A phenylalanine on a β-strand, with a cluster of acidic side chains nearby, is the landmark of this site on a DUF2283 domain-containing protein from Selenomonas. The binder is a nanobody.

Target sequence: MGEKQVNKYDERHDVLHIFLGSQQNAFADEEAPGVYVNRDEDSDEIVGLTILDYSKKRAAVKEKYPKVNFPLMPTGT

Starting nanobody: QLQLVESGGGLVQAGGSMRLSCAASRNLINYKPGWHRQAPGKQRELVAKIVGNEINYADSVKGRFTISRDNTKNTVYLQMNSLKVEDTAVYYCAAGDLPTGLRYWGQGTQVTVSS

Predicted structure:
């Protein structure tokens, strides 16, 4: 079974939530201002992100996390 | 805001021993403490963690490294024995806050193992 990325975009507040896997064994690291990265504690793999002011940060987060698919015009998926 | 400060790193010959300490600015009773390391050009990896009454180690360090804690001193330790050149890395103390889900990191201490 393949894992799939789920995006949830809050248009009103410009916040993108990305879900890549189970959050049960993860803690959130603030890896840049307004960029919260949920990483599995054992593997250090990214299992989710929450990005405040997403419309202003897309290029920067794409460069920093190149394996994550960041939508160009977020619509919730 | 939890602050973590690592100490005890430095240069050691292969086969030697070293003890790292992580001083916390507050009691760690509701935290999940651990040690991570990052060698040059590699991804950060878990070395050891305390999960309730259980201790987990990376396979590469089992039998050589021991994590412990002293709650009266707000301190977490990593005893490293039989050190190998491949143990050379920056070692980071981490503590996950169980109530909030946020994880806090120290700034790291360099460990260099020479042959």
């Amino acid at each position: 079974m393949g894992e799939k990325q789920v995006n949830k975009y809050d248009e009103r507040h410009d916040v993108l939530h990305i879900f890549l896997g189970s959050q049960q064994n993860a803690f959130a690291d603030e890896e840049a201002p307004g960029v919260y990265v949920n990483r599995d504690e054992d593997s250090d793999e990214i299992v989710g992100l929450t990005i405040l002011d997403y419309s202003k940060k897309r290029a920067a987060v794409k460069e920093k996390y190149p394996k994550v698919n960041f939508p160009l015009m977020p619509t919730g998926t | 805001q939890l602050q973590l400060v690592e100490s005890g790193g430095g240069l050691v010959q292969a086969g030697g021993s070293m003890r790292l300490s992580c001083a916390a600015s507050r009691n760690l009773i509701n935290y999940k403490p651990g040690w991570h390391r990052q060698a040059p050009g590699k991804q950060r990896e878990l070395v050891a963690k305390i999960v309730g009454n259980e201790i987990n180690y990376a396979d590469s360090v089992k039998g050589r490294f021991t994590i412990s804690r002293d709650n009266t001193k707000n301190t977490v330790y990593l005893q490293m024995n039989s050190l190998k050149v491949e143990d050379t890395a920056v070692y980071y103390c981490a503590a996950g806050d169980l109530p909030t889900g946020l994880r806090y990191w120290g700034q790291g201490t360099q460990v260099t193992v020479s042959s």

All structures and binding outcomes here are predictions about the interface, and none has been checked by experiment. Numbering is sequential along each chain and follows no antibody scheme.

The phenylalanine is target F27, followed on its strand by A28 and D29, while E41, D42 and D44 lie in a loop. At the start, the binder's CDR3 residues G101 and R103 hydrogen-bond to target A28, backbone to backbone. Binder K32, R44, K49 and R103 form salt bridges with the acidic cluster, and framework W105 rests against target D29. Each candidate is made from the best design so far, called the reference, and compared with it.

Candidate 1 carries K49S in CDR2 and is predicted to improve binding. The lysine lies against target E41 and forms salt bridges with E41 and D42, whereas serine only grazes E41. Meanwhile, the binder's framework L46 comes to rest on E41. That new packing may make up for the lost charge pairs, which often contribute little when exposed to water. K49S is carried forward.

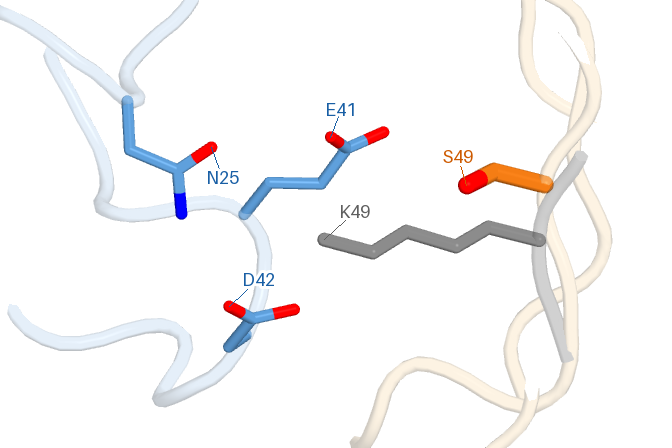
K49S beside target N25, E41 and D42, with the old side chain in gray, the new one in orange and target residues in blue. The close-ups each come from a single predicted structure, whose polar contacts are dashed; a bond that most other predictions lack is treated as absent in the text.

Candidate 2, K32R in CDR1, is computed to be strongly unfavorable. The lysine both leans on target F27 and pairs with E41. Arginine keeps the ring contact but exchanges the salt bridge for a hydrogen bond to target N25. In this background, the longer side chain apparently puts the same charge in a less useful place. The reference keeps K32.

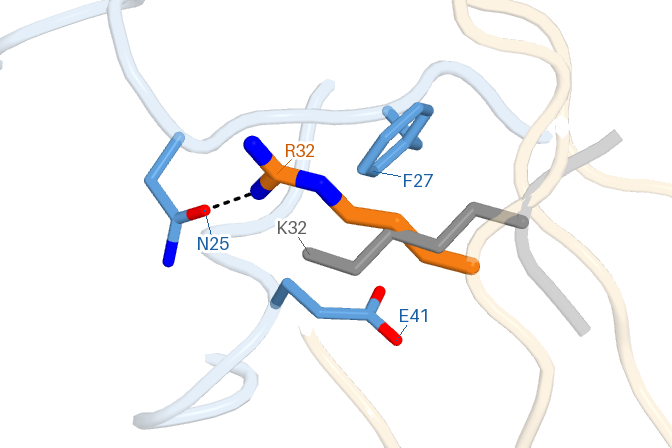
K32R with target N25, F27 and E41.

Candidate 3 introduces G96R in CDR3 and is far less likely to bind, by the model. The glycine makes only glancing contact with target F27, and the arginine variant has no reliable predicted placement on the target. A positive charge might seem suited to an acidic site, but there is probably little room for a side chain so near the ring. G96 stays.

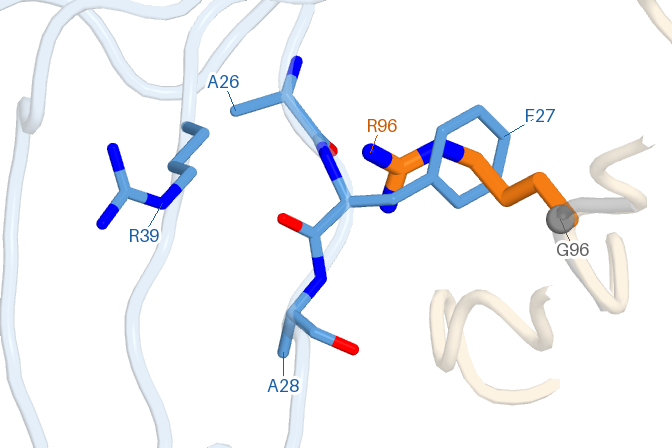
G96R laid onto the reference pose, near target F27, A28 and R39.

Candidate 4, R103D in CDR3, is predicted to impair binding severely. The arginine lies against target F27, bonds to the A28 backbone and forms a salt bridge with D29. With aspartate, the model finds no convincing complex. A likely reason is that the short acid cannot cover the ring and also repels D29. The mutation is dropped.

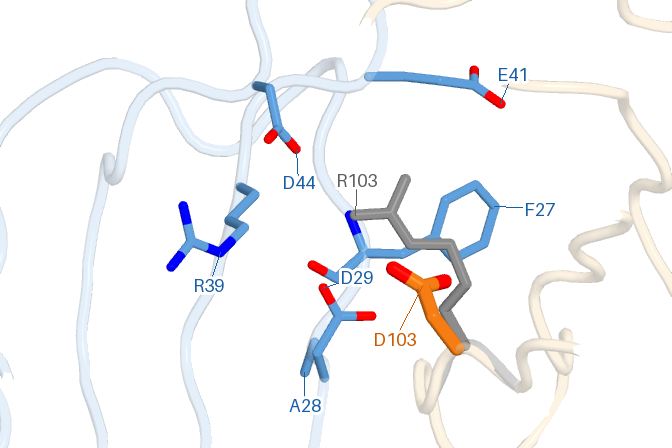
R103D overlaid on the reference pose, with target F27, A28, D29 and D44.

Candidate 5 places I55P in CDR2 and is computed to be favorable. Neither isoleucine nor proline keeps up any contact with the target, so the contacts do not explain the gain. Proline restricts the backbone and might steady a useful loop shape, though that is conjecture. The reference now carries K49S and I55P.

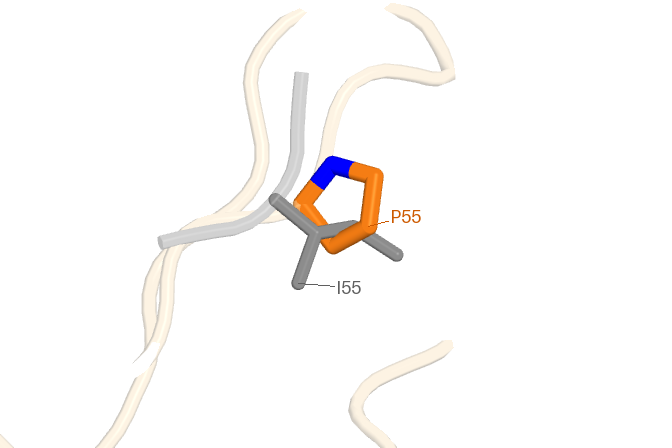
I55P, with no target residue close enough to be drawn.

Candidate 6 combines S49Y in CDR2 with G101V and R103H in CDR3, and the model rates it much less likely to bind. In the reference, S49 brushes target E41, G101 and R103 bond to the A28 backbone, and R103 also engages F27 and D29. The variant gives no dependable pose for comparison. Histidine is shorter than arginine and mostly neutral, so losing the D29 pairing is plausible, but the added bulk at 49 or 101 could matter too. None of these mutations is kept.

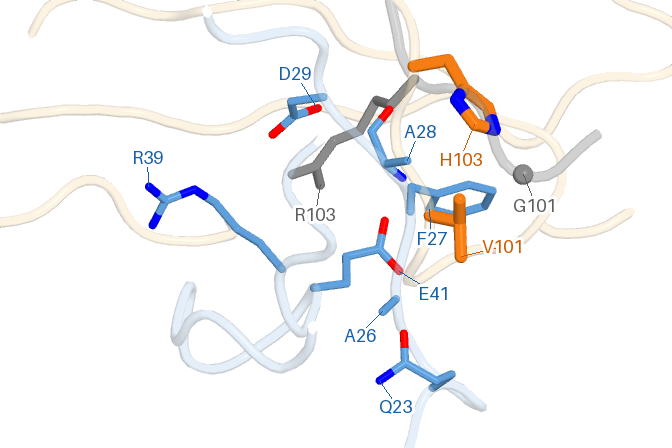
R103H and G101V laid onto the reference pose, near target F27, A28 and D29.

Candidate 7, with G96V, L98N and R103I all in CDR3, is computed to be highly unfavorable. Each original residue touches target F27, the glycine only lightly, and the variant cannot be placed with confidence. Valine may crowd the ring, asparagine offers it a more polar neighbor, and isoleucine cannot pair with target D29. Their effects cannot be separated here, and the reference stands.

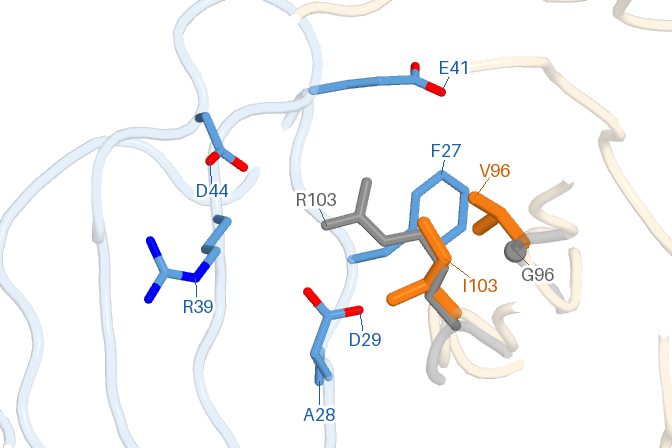
R103I and G96V superimposed on the reference pose, with target F27, A28 and D29.

Candidate 8 has D97I in CDR3 and is predicted to impair binding. Both aspartate and isoleucine merely skim target F27, and binder K32 even gains packing against target E41, so the contacts offer no clear cause. A branched hydrophobic residue may suit this part of the loop less well than a small polar one. D97 is retained.

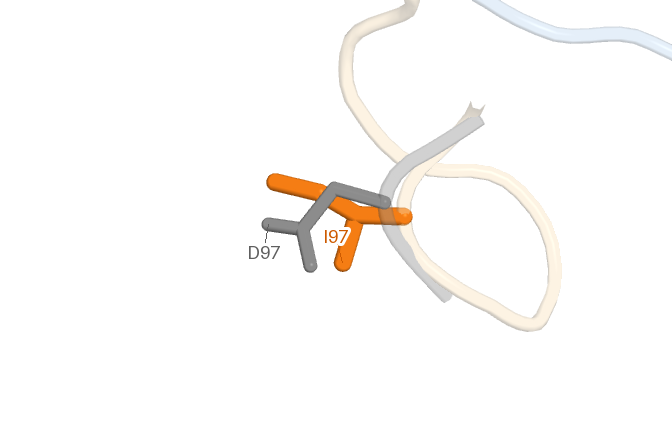
D97I, with no target residue within drawing range.

Candidate 9, P99E in CDR3, leaves predicted binding about the same. Neither residue has a lasting contact with the target, which may be why an extra negative charge is tolerated despite the acidic site. With nothing gained, the reference keeps P99.

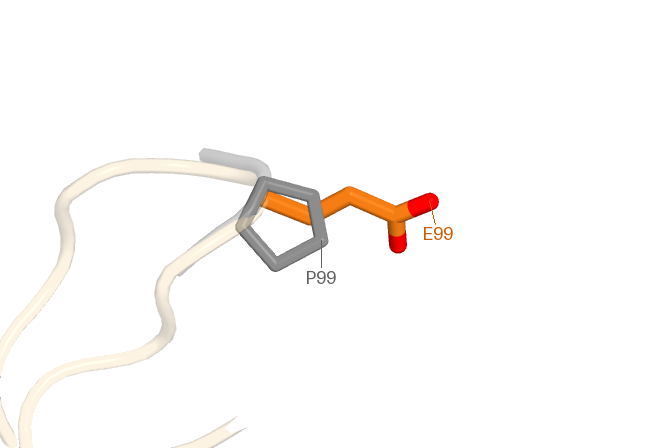
P99E, with no target residue near enough to show.

Candidate 10 carries R103I alone and is far less likely to bind, by the model. The arginine's contacts with target F27, A28 and D29 give way to a complex too uncertain to interpret. This mutation is therefore enough for a large predicted loss without its companions from candidate 7. Hydrophobicity alone seems insufficient at a position where arginine offers both reach and positive charge. R103 stays.

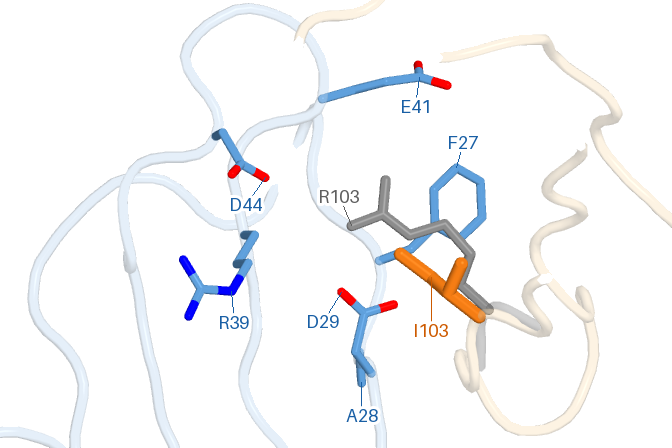
R103I laid onto the reference pose, beside target F27, A28, D29 and D44.

Candidate 11, G96P in CDR3, is predicted to impair binding greatly. Glycine sits at the edge of target F27, and with proline no trustworthy bound arrangement emerges. As with arginine here, lack of space is a reasonable explanation, although the loop may also need backbone angles that glycine adopts most easily. The mutation is discarded.

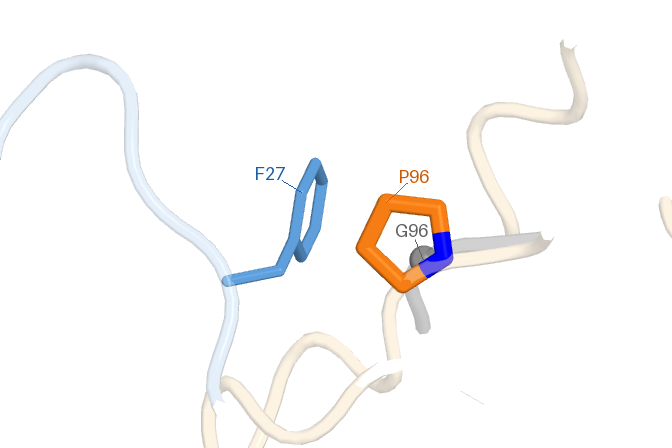
G96P overlaid on the reference pose, next to target F27.

Candidate 12 joins I29D in CDR1 with S49K and N56I in CDR2, and is computed to be roughly neutral. Binder positions 29 and 56 make no consistent target contact before or after. The restored K49 regains its salt bridges with target E41 and D42, while binder L46 loses its packing on E41. This reverses the exchange seen in candidate 1, yet there is no net cost, perhaps because the surrounding sequence differs. The reference is unchanged.

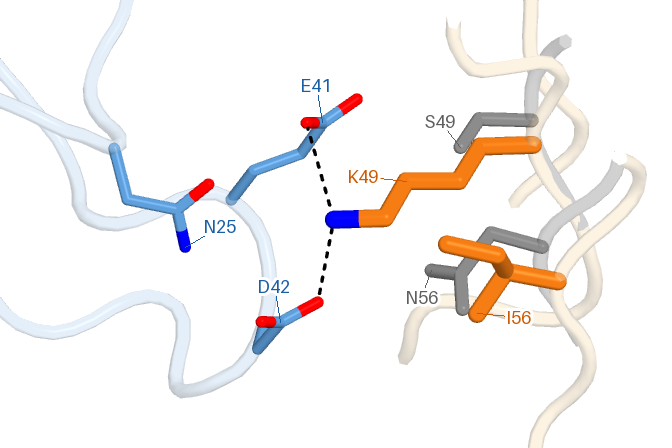
S49K and N56I with target N25, E41 and D42.

Candidate 13 combines K32R in CDR1, S49K in CDR2 and D97N in CDR3, and is predicted to improve binding. This time R32 keeps both the contact with target F27 and the salt bridge to E41. K49 lies along E41 and pairs with E41 and D42, and binder L46 shifts its packing from E41 to D42. N97, like the aspartate before it, only brushes F27.

The contrast with candidate 2 suggests that arginine at 32 depends on its neighbors. D97N removes a negative charge while keeping a small polar side chain, which could suit the acidic target or leave R32 freer to reach E41. No variant isolates D97N, so the credit belongs to the combination. All three mutations join I55P in the new reference.

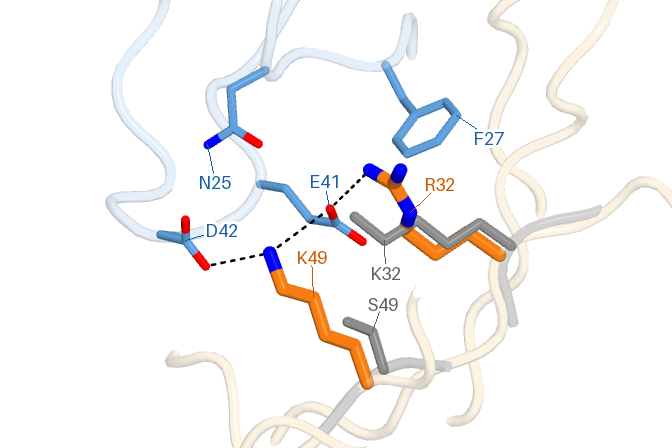
K32R and S49K with target N25, F27, E41 and D42.

Candidate 14, I29D alone in CDR1, is about as likely to bind as the reference, by the model. Neither side chain holds a contact with the target. This agrees with candidate 12 and suggests that binder position 29 has little bearing on the interface. I29 is kept.

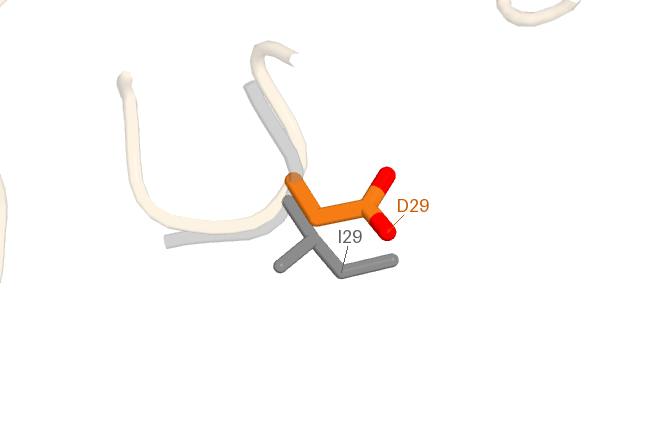
I29D in the binder, with no target residue close enough to appear.

Candidate 15 brings together R32W in CDR1 with G96D and G101F in CDR3, and is computed to be very unfavorable. In the reference, R32 spans target F27 and E41, G96 lies just beside F27, and G101 bonds to the A28 backbone. The model reaches no reliable pose for the variant. Tryptophan cannot supply the salt bridge, aspartate adds charge and bulk in a seemingly tight spot, and phenylalanine may disturb the backbone pairing. Any of these could contribute, and none is adopted.

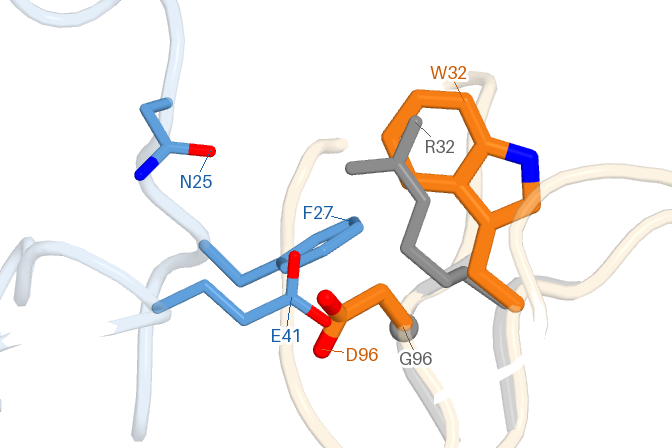
R32W and G96D laid onto the reference pose, with target N25, F27 and E41.

Candidate 16, with K49R in CDR2 plus G96S and G101M in CDR3, is predicted to impair binding sharply. R49 preserves the lysine's contacts with target E41 and D42. S96 and M101 both press against F27, the backbone bond from 101 to A28 survives, and binder R103 gains a salt bridge with target D44. However, binder R32 comes off F27, and L46 comes off D42. The new side chains may displace R32 from the ring, though no single mutation can be blamed. Added contacts evidently need not mean a better predicted interface, and the reference stands.

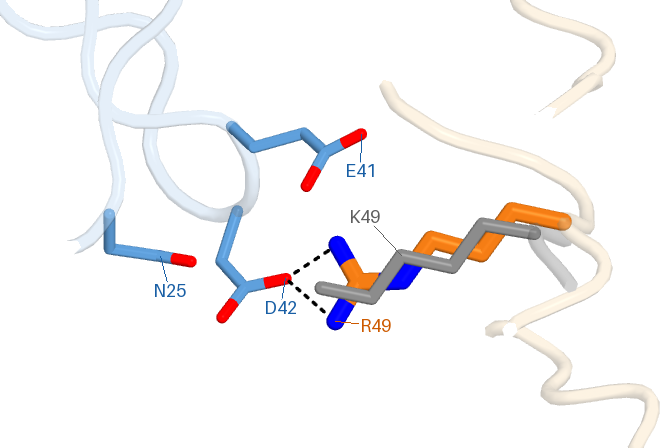
K49R with target N25, E41 and D42.

The best design overall is candidate 13, which has a confidently modelled interface and is far more likely to bind than the starting nanobody, by the model. It differs from the start by K32R, I55P and D97N, with position 49 back at lysine.

Its sequence: QLQLVESGGGLVQAGGSMRLSCAASRNLINYRPGWHRQAPGKQRELVAKIVGNEPNYADSVKGRFTISRDNTKNTVYLQMNSLKVEDTAVYYCAAGNLPTGLRYWGQGTQVTVSS

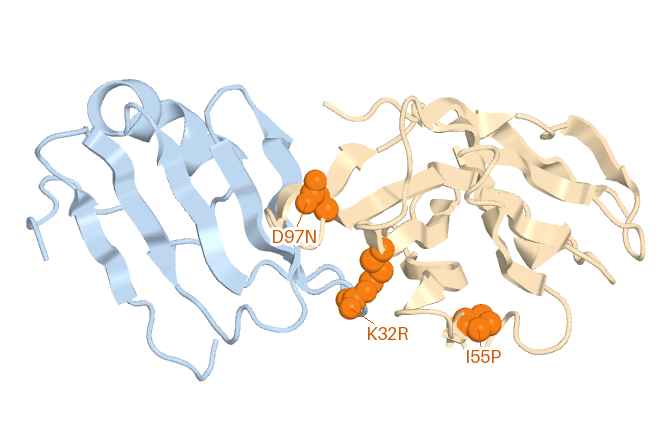
The whole final complex, with the target in pale blue, the binder in pale orange and the side chains that differ from the start as orange spheres.

For this target, the predictions favor a binder that surrounds F27, pairs with the backbone at A28 and meets the acidic cluster with positive charge. Binder R103 does all of these, and arginine is preferred there over aspartate or isoleucine. Position 96 is best left as glycine. G101 at the target's backbone and L98 on its F27 ring are sensible to keep, although they are changed only in combinations. The modelled interface also uses binder L102 against target Y36, W105 against D29, L46 against D42, and R44 paired with D29 and D44 despite the nearby positive charge of target R39. None of those binder positions is varied.

At binder position 32, the model favors a long basic side chain that reaches both target F27 and E41: lysine, or arginine when accompanied by K49 and N97. Position 49 can be serine or lysine depending on context, 97 appears to suit a small polar residue, and proline is favored at 55 without steady target contact. The changes to avoid, by these predictions, are adding a side chain at 96, giving up the length and charge of R103, and pulling residue 32 away from either the target's F27 ring or its E41 carboxylate.